# What makes a nanobody better against KhpA?

The target is the bacterial RNA-binding protein KhpA, shown first, followed by the starting nanobody; residues are numbered sequentially along each chain.

Target sequence: MADQVEDIVSLVESVVVPLIDYPDEFEIVGNETDGTLLVEMRVNPEDAGKVIGRQGRVIKAIRTLARAAASRANMHVEVELLD

Starting nanobody: QVQLVESGGGLVQPGGSLRLSCAASGSTSDSSLMGWYRQAPGKQRELVAHITRDGITKYADSVKGRFTISRDNAKNTVYLQMNSLKPEDTAVYYCNEGKELQRNGRIIIIRYEDSWGQGTQVTVSS

Predicted complex (target, then binder):
Amino acid sequence: MADQVEDIVSLVESVVVPLIDYPDEFEIVGNETDGTLLVEMRVNPEDAGKVIGRQGRVIKAIRTLARAAASRANMHVEVELLD
Amino acid sequence: QVQLVESGGGLVQPGGSLRLSCAASGSTSDSSLMGWYRQAPGKQRELVAHITRDGITKYADSVKGRFTISRDNAKNTVYLQMNSLKPEDTAVYYCNEGKELQRNGRIIIIRYEDSWGQGTQVTVSS
């Protein structure tokens, strides 16, 4: 369980960092509760659109990958970009 | 398993001071990230401060300059010195042990629900 949580959060970090211009301002936190993992991120405001993408297509893709990884671990995951 | 016991809460007048302690028992790791969070009635739990095993700290803007987090790794204990207390600091204060992972010079934070203490009440009343 612990290694799987770390793997899922690390997966999200690995996908997001190449998309942004200000990686030193990137923050990511995983909060695990009873098999549910809430992954919360903050980026420089100029990078938010790059993480969301047109019509939310980029963040939806990130969520899809995270959910696939979480499903292998019998976990539920939610990924949120905070203001 | 890590068990966390908070102490040091109480009732204090505005401008007063309190020192919270959180003792961790059980296995801890080199990536241990200990922190204090607080939750006032009707509000979400919020970070107050956290400290890495190496002593690197982060504080919420609302407490910077008034609160100091520290830890004693030999005792597996984290402390929160709270000075210049205000009524808005009234809350239940919780200790948490999570993990800090460093990747490519960035910090990834993991928190686990079963790694929280029971909480200690701090009340600042005029």
């Amino acid at each position: 369980m612990a290694d799987q949580v770390e793997d899922i959060v690390s997966l999200v970090e690995s996908v997001v960092v190449p998309l942004i211009d200000y990686p030193d301002e990137f923050e990511i936190v995983g909060n695990e509760t009873d098999g549910t993992l809430l992954v919360e991120m903050r980026v420089n405001p100029e990078d938010a659109g790059k993480v969301i993408g047109r019509q939310g297509r980029v963040i939806k893709a990130i969520r899809t990958l995270a959910r696939a990884a979480a499903s292998r671990a019998n976990m539920h995951v939610e990924v949120e970009l905070l203001d | 398993q890590v068990q966390l016991v908070e102490s040091g809460g109480g009732l204090v007048q505005p401008g007063g001071s309190l020192r919270l302690s959180c003792a961790a028992s059980g296995s801890t790791s080199d990536s241990s990230l200990m922190g204090w969070y607080r939750q006032a009635p009707g509000k979400q739990r919020e970070l107050v401060a956290h400290i890495t095993r190496d002593g690197i700290t982060k504080y919420a803007d609302s407490v910077k300059g008034r609160f100091t987090i520290s830890r004693d790794n030999a005792k597996n204990t984290v402390y929160l010195q709270m000075n210049s207390l205000k009524p808005e600091d009234t809350a239940v204060y919780y200790c948490n042990e999570g993990k800090e992972l460093q990747r490519n010079g960035r910090i990834i934070i993991i928190r686990y629900e079963d790694s929280w203490g029971q909480g200690t009440q701090v009340t600042v009343s005029s």

Every structure and every binding outcome described here is computed by a structure prediction model; none has been measured in a laboratory.

## 1. Positions 107, 110 and 111

What happens when one candidate carries Ile107→Leu, Ile110→Lys and Arg111→Leu, all in CDR3?

Prediction: it scores below the starting design, which remains the best design so far. In the start, the binder's Ile110 sits against the target's helix residues Val5, Glu6 and Val9. Arg111 pairs backbone to backbone with strand residues Gly30 and Glu32 and hydrogen-bonds to Asn31, while Ile107 only grazes Ile28. With the changes, the model places none of the three confidently. Putting a charged lysine where Ile110 met two valines may hurt, but the three changes can't be separated.

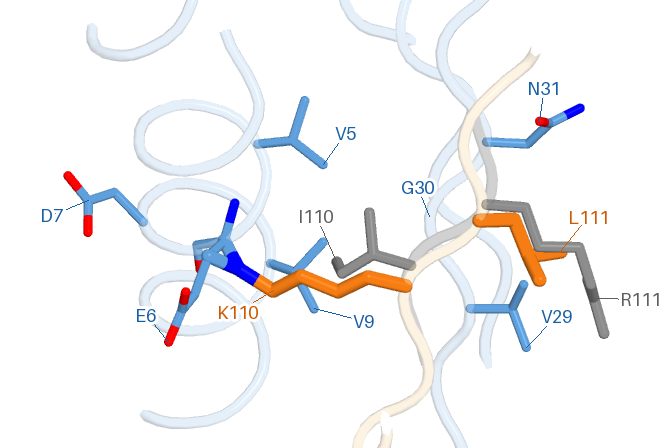
Close-up of Ile110→Lys and Arg111→Leu, with old side chains gray, new ones orange and target residues, including Val5, Val9 and Asn31, blue. Dashes in these pictures mark polar contacts in a single prediction; only those that persist from model to model count as bonds in the text.

## 2. Position 101

Leu101, also in CDR3, lies against the target's Glu6. Does Leu101→Asn serve as well there?

Prediction: no, this candidate scores below the best design so far, and the change is dropped. Leucine rests on the helix residue Glu6, whereas the model finds no reliable placement for asparagine. Asparagine is smaller and more polar, so it probably offers less greasy surface to pack with.

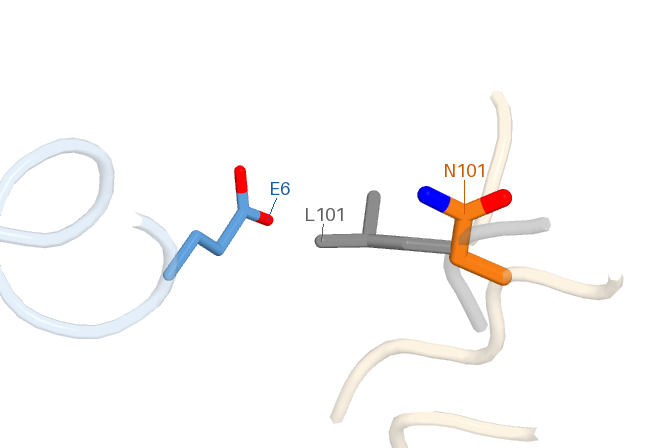
Close-up of Leu101→Asn near the target's Glu6.

## 3. Position 102

Gln102 has no steady contact with the target. What does Gln102→Arg do?

Prediction: the candidate scores level with the best design so far, so the change is not carried forward. Neither glutamine nor arginine holds a lasting contact with the target. The new positive charge has no visible partner, and the contacts offer nothing more to explain.

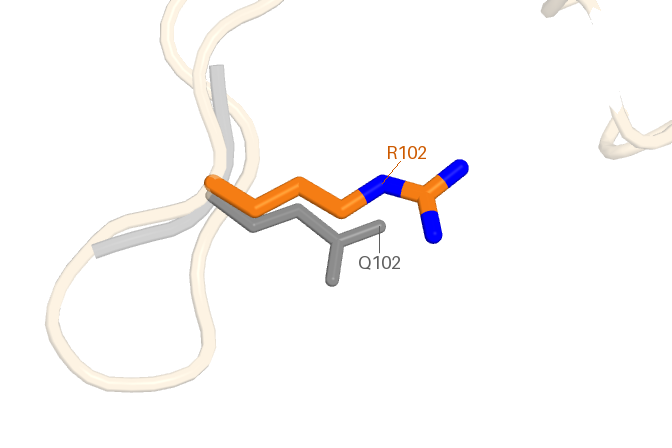
Close-up of Gln102→Arg, with no target residue near enough to be drawn.

## 4. Positions 53, 100 and 111

Now Arg53→Ile in CDR2 joins Glu100→Ala and Arg111→Leu in CDR3. Where does this trio land?

Prediction: it scores above the best design so far and takes its place, so all three changes carry forward. Positions 53 and 100 have no steady target contact before or after. At 111, the backbone pairing with the target's Gly30 and Glu32 survives; arginine's hydrogen bond to Asn31 goes, and leucine packs against Val29 and Asn31 instead. Leucine's greasy side chain plausibly suits Val29, but no candidate isolates it, so the credit stays shared.

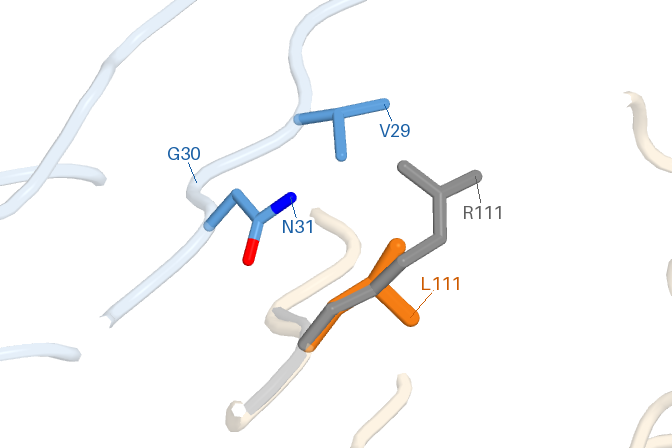
Close-up of Arg111→Leu with the target's Val29, Gly30 and Asn31.

## 5. Positions 110, 111 and 112

Can Ile110→Leu, Leu111→Lys and Tyr112→Phe together improve this CDR3 stretch?

Prediction: they can't; the candidate scores below the best design so far, which stands. Leu110 keeps Glu6 and Val9 but loses Val5. Lys111 keeps its backbone pairing and touches Asn31, but no longer covers Val29. Phe112 leaves Glu32 for Ala2 and Val5. Elsewhere, the binder's Lys58 and Lys99 lose their salt bridges to Glu27 and Glu6. Those lost charge pairs may matter, though which change is responsible is unclear.

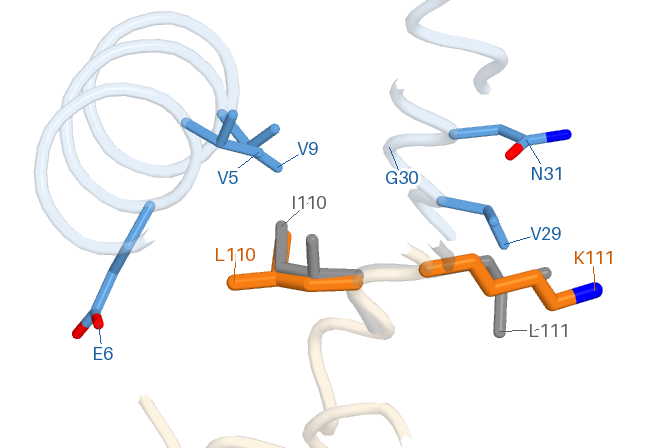
Close-up of Ile110→Leu and Leu111→Lys, with target residues including Val5, Val9 and Val29.

## 6. Position 109

Ile109, in CDR3, packs on Val29 and pairs through its backbone with Ile28 and Gly30, all on a target strand. What follows from Ile109→Pro?

Prediction: the candidate scores above the best design so far and replaces it. Proline still packs on Val29 and keeps the backbone bond to Gly30, but gives up the one to Ile28. Nearby, Arg103 gains a salt bridge with Glu13 and exchanges a hydrogen bond to Ser10 for one to Ser14. Arg106 gains a bond to Phe26's backbone but leaves Val17, and Lys99 loses Glu6. With gains and losses side by side, the contacts don't settle why the score rises.

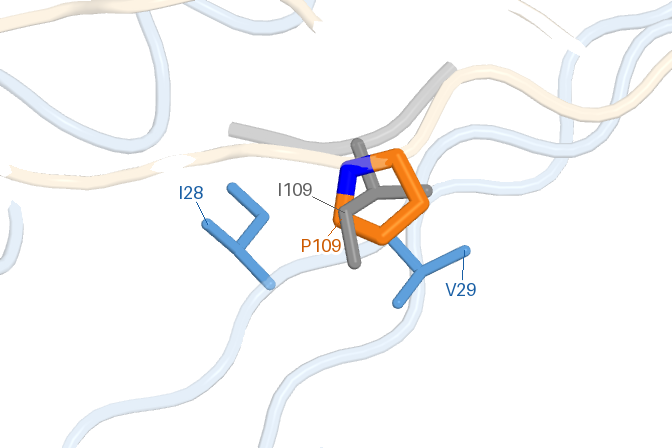
Close-up of Ile109→Pro with the target's Ile28 and Val29.

## 7. Position 108

Ile108 in CDR3 touches Glu13 on a target helix and Ile28 on a strand. Is the slightly smaller Ile108→Val enough?

Prediction: it is not, and the candidate scores below the best design so far, which is kept. Valine still meets Ile28 but no longer reaches Glu13, and Arg106 loses its hydrogen bond to Phe26's backbone. The shorter side chain probably fills the space between helix and strand less well.

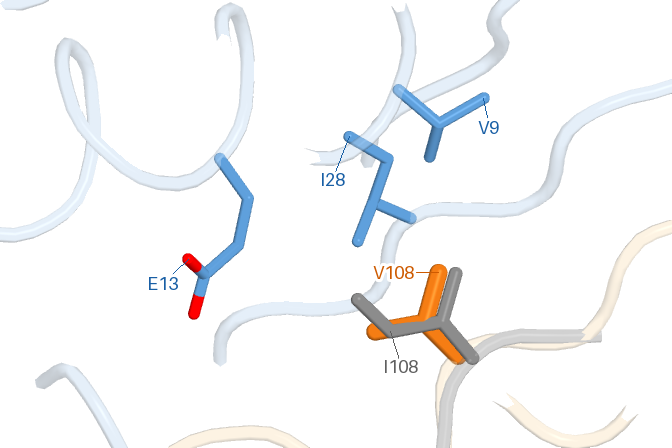
Close-up of Ile108→Val with the target's Val9, Glu13 and Ile28.

## 8. Position 112, with arginine

Tyr112 now lies against the strand residue Glu32. Does Tyr112→Arg, which brings a positive charge, change the result?

Prediction: hardly at all. The candidate scores level with the best design so far, and tyrosine stays. Arginine has the opposite charge to Glu32 but only brushes it, with no salt bridge modelled, which may be why the charge brings no gain.

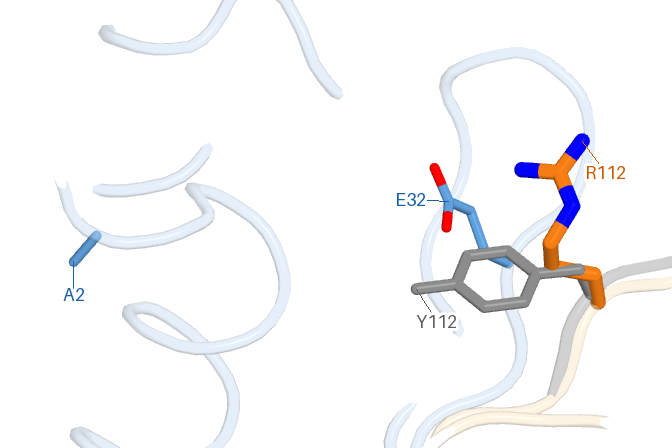
Close-up of Tyr112→Arg with the target's Ala2 and Glu32.

## 9. Position 112, with glycine

If arginine can stand there, can the side chain go altogether, as in Tyr112→Gly?

Prediction: this candidate scores far below the best design so far and is set aside. Tyrosine's packing on Glu32 disappears, and the model can't place the glycine with confidence. Glycine has no side chain to cover the target, which probably contributes to the large drop.

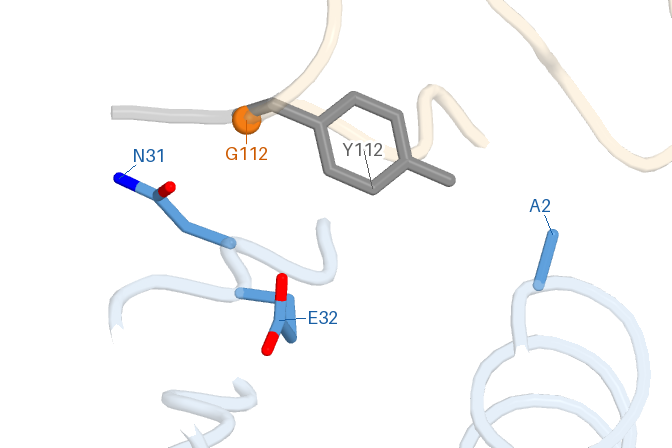
Close-up of Tyr112→Gly with the target's Ala2, Asn31 and Glu32.

## 10. Position 110, with methionine

Ile110 packs on the helix residues Val5 and Val9. Would the longer, flexible Ile110→Met do better?

Prediction: the candidate scores below the best design so far, so isoleucine remains. Yet methionine touches more of the target, adding Gly30 and Leu37 to the two valines. Lys99 regains its salt bridge with Glu6, Arg103 bonds to Ser10, and Tyr112 bonds to Glu6. Against that, Arg103 loses its salt bridge with Glu13. That loss may count, but the contacts alone don't explain the result.

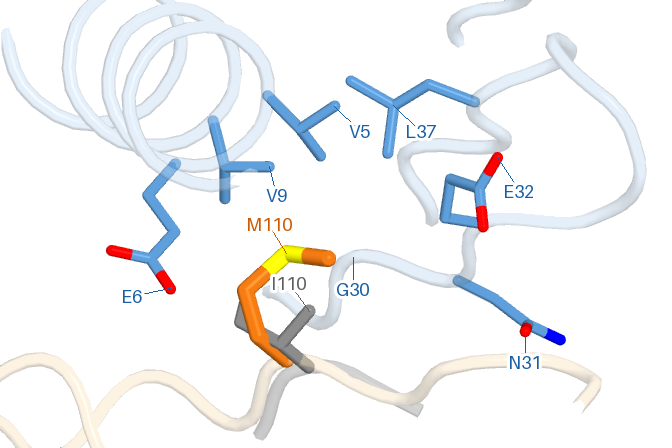
Close-up of Ile110→Met, with target residues including Val5, Val9, Gly30 and Leu37.

## 11. Positions 103, 108 and 112

How does a candidate fare with Arg103→Ser, Ile108→Val and Tyr112→Thr together?

Prediction: it scores below the best design so far, which is unchanged. Arg103 had a salt bridge with Glu13 and a hydrogen bond to Ser14; the uncharged serine offers only hydrogen bonds, to Ser10 and Glu13. Val108 meets Val9 and Ile28 but not Glu13, and Thr112 scarcely reaches Glu32. Asn104 picks up Glu13 and Ser14, while Glu113 loses its backbone pairing with Glu32. Ile108→Val also lowers the score alone, so it may contribute; the other shares are unknown.

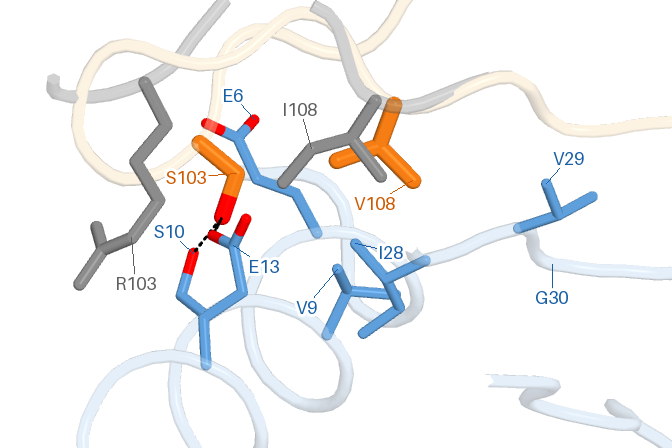
Close-up of Arg103→Ser and Ile108→Val, with target residues including Ser10, Glu13 and Ile28.

## 12. Position 106

Arg106 forms a salt bridge with Glu13 and hydrogen-bonds to the backbone of Pro23 and Phe26. What if its charge is reversed, by Arg106→Glu?

Prediction: the candidate scores far below the best design so far, and arginine is retained. All those contacts vanish, and glutamate sits close to the target's Asp24, which is also negative. Repulsion, together with the lost salt bridge, is a likely reason.

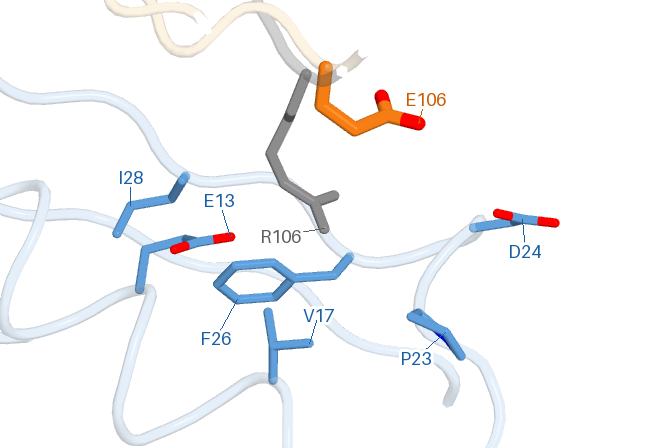
Close-up of Arg106→Glu, with target residues including Glu13, Pro23, Asp24 and Phe26.

## 13. Position 112, with phenylalanine

Does tyrosine's hydroxyl matter? Tyr112→Phe removes just that.

Prediction: the candidate scores level with the best design so far, so nothing is carried forward. Both aromatic rings pack on Glu32, which suggests that the hydroxyl contributes little here.

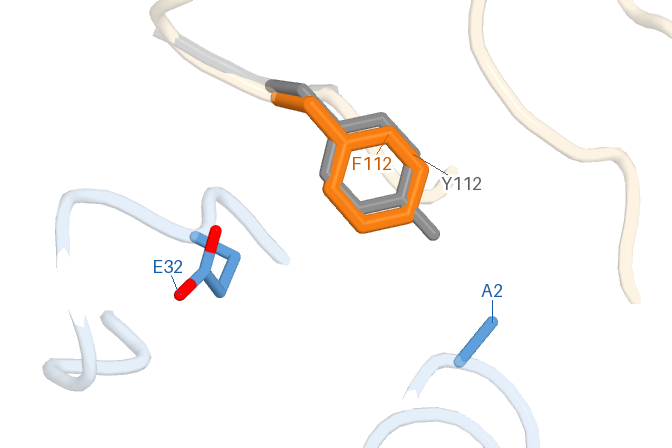
Close-up of Tyr112→Phe with the target's Ala2 and Glu32.

## 14. Position 108, with tyrosine

Valine is smaller than Ile108. What about going larger, with Ile108→Tyr?

Prediction: this scores below the best design so far, and isoleucine keeps its place. Tyrosine holds Glu13 and Ile28, and adds a hydrogen bond to Glu13 and packing on Phe26. Meanwhile Arg106 loses its salt bridge with Glu13 and its bond to Pro23's backbone. The bulkier side chain may disturb Arg106, costing more than it adds.

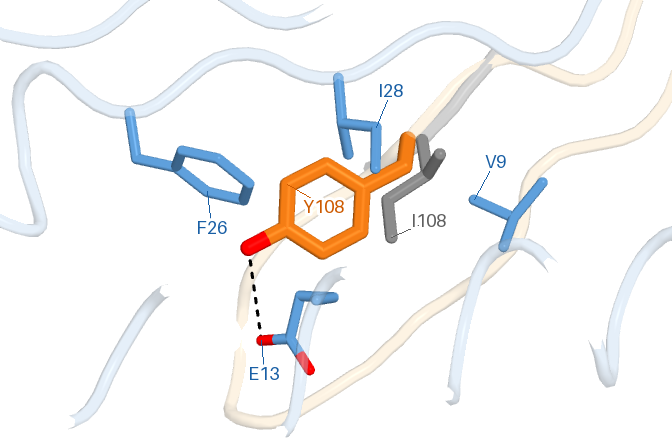
Close-up of Ile108→Tyr with the target's Val9, Glu13, Phe26 and Ile28.

## 15. Position 102 again

Gln102→Arg returns, now on a design that carries Ile53, Ala100, Pro109 and Leu111. Is the answer the same as before?

Prediction: this time the candidate scores above the best design so far and becomes the new one. Still, neither side chain has a steady target contact. The benefit seems to depend on the surrounding design, and the contacts don't show how.

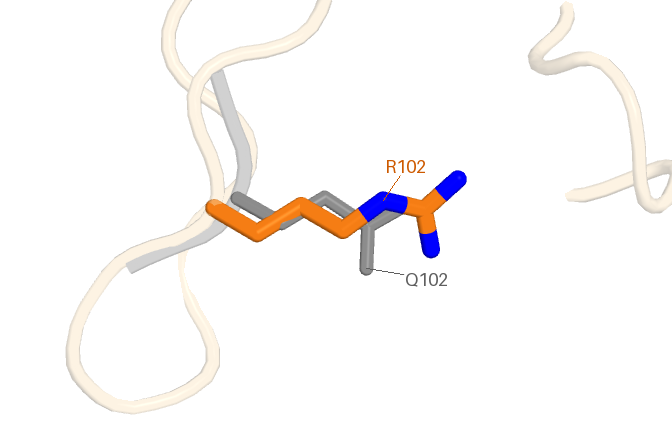
Close-up of Gln102→Arg on the later design, with no target residue near enough to be drawn.

## 16. Positions 103, 110 and 112

What becomes of a candidate with Arg103→Leu, Ile110→Val and Tyr112→His?

Prediction: it scores far below the best design so far, which holds. Leu103 packs on Glu6 and Ser10 but can't replace arginine's salt bridge with Glu13 or its hydrogen bond to Ser14. Val110 swaps Val9 for Val5, and His112 stays on Glu32. The binder's Asp114 also ends up near the target's Asp34, a like charge. Losing the positive charge at 103 is a plausible part of the fall, but the changes came together.

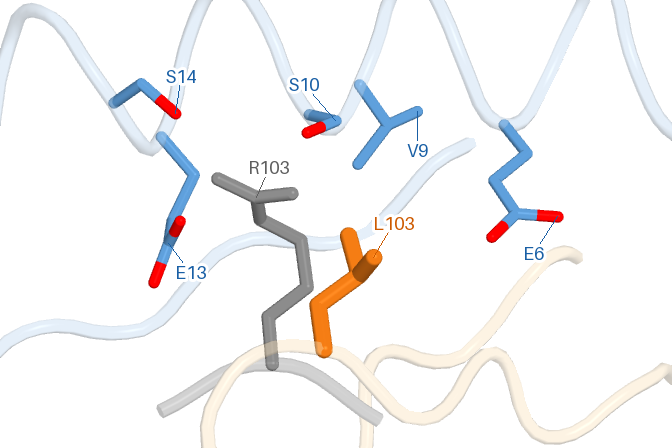
Close-up of Arg103→Leu, with target residues including Glu6, Ser10, Glu13 and Ser14.

## What this target wants from a binder

The best design overall carries Arg53→Ile, Glu100→Ala, Gln102→Arg, Ile109→Pro and Arg111→Leu, and is predicted to score far above the start.

Final design: QVQLVESGGGLVQPGGSLRLSCAASGSTSDSSLMGWYRQAPGKQRELVAHITIDGITKYADSVKGRFTISRDNAKNTVYLQMNSLKPEDTAVYYCNEGKALRRNGRIIPILYEDSWGQGTQVTVSS

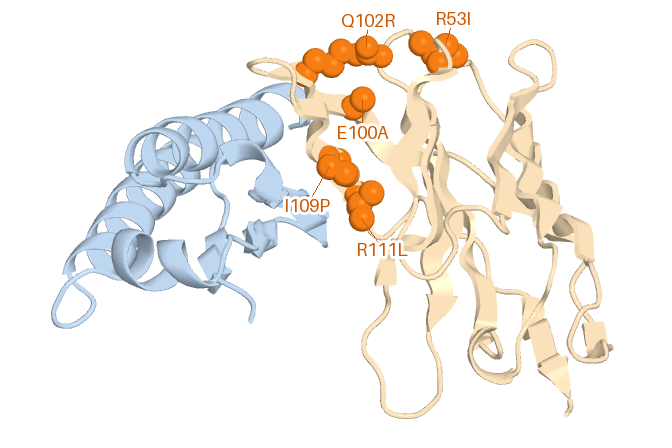
The whole final complex, with the target pale blue, the binder pale orange and the side chains that differ from the start as orange spheres.

The predictions favor a CDR3 that lines the target's strand from Ile28 to Thr33 while reaching its acidic helix. Position 106 wants a positive charge for Glu13; a negative one there is best avoided. Arginine at 103 looks useful for the same reason, though it was replaced only alongside other changes. Position 108 favors isoleucine over both smaller valine and larger tyrosine. At 110 isoleucine beats methionine, and leucine, valine and lysine appear only in combinations that lose. Leucine suits 101 better than asparagine.

Proline is favored at 109. Leucine at 111 belongs to one winning trio and one losing trio, so its own worth is unproven. Position 112 accepts tyrosine, phenylalanine or arginine, but not glycine. Arginine at 102 helps only in the later design. Lastly, added contacts don't guarantee a better score, as methionine at 110 shows.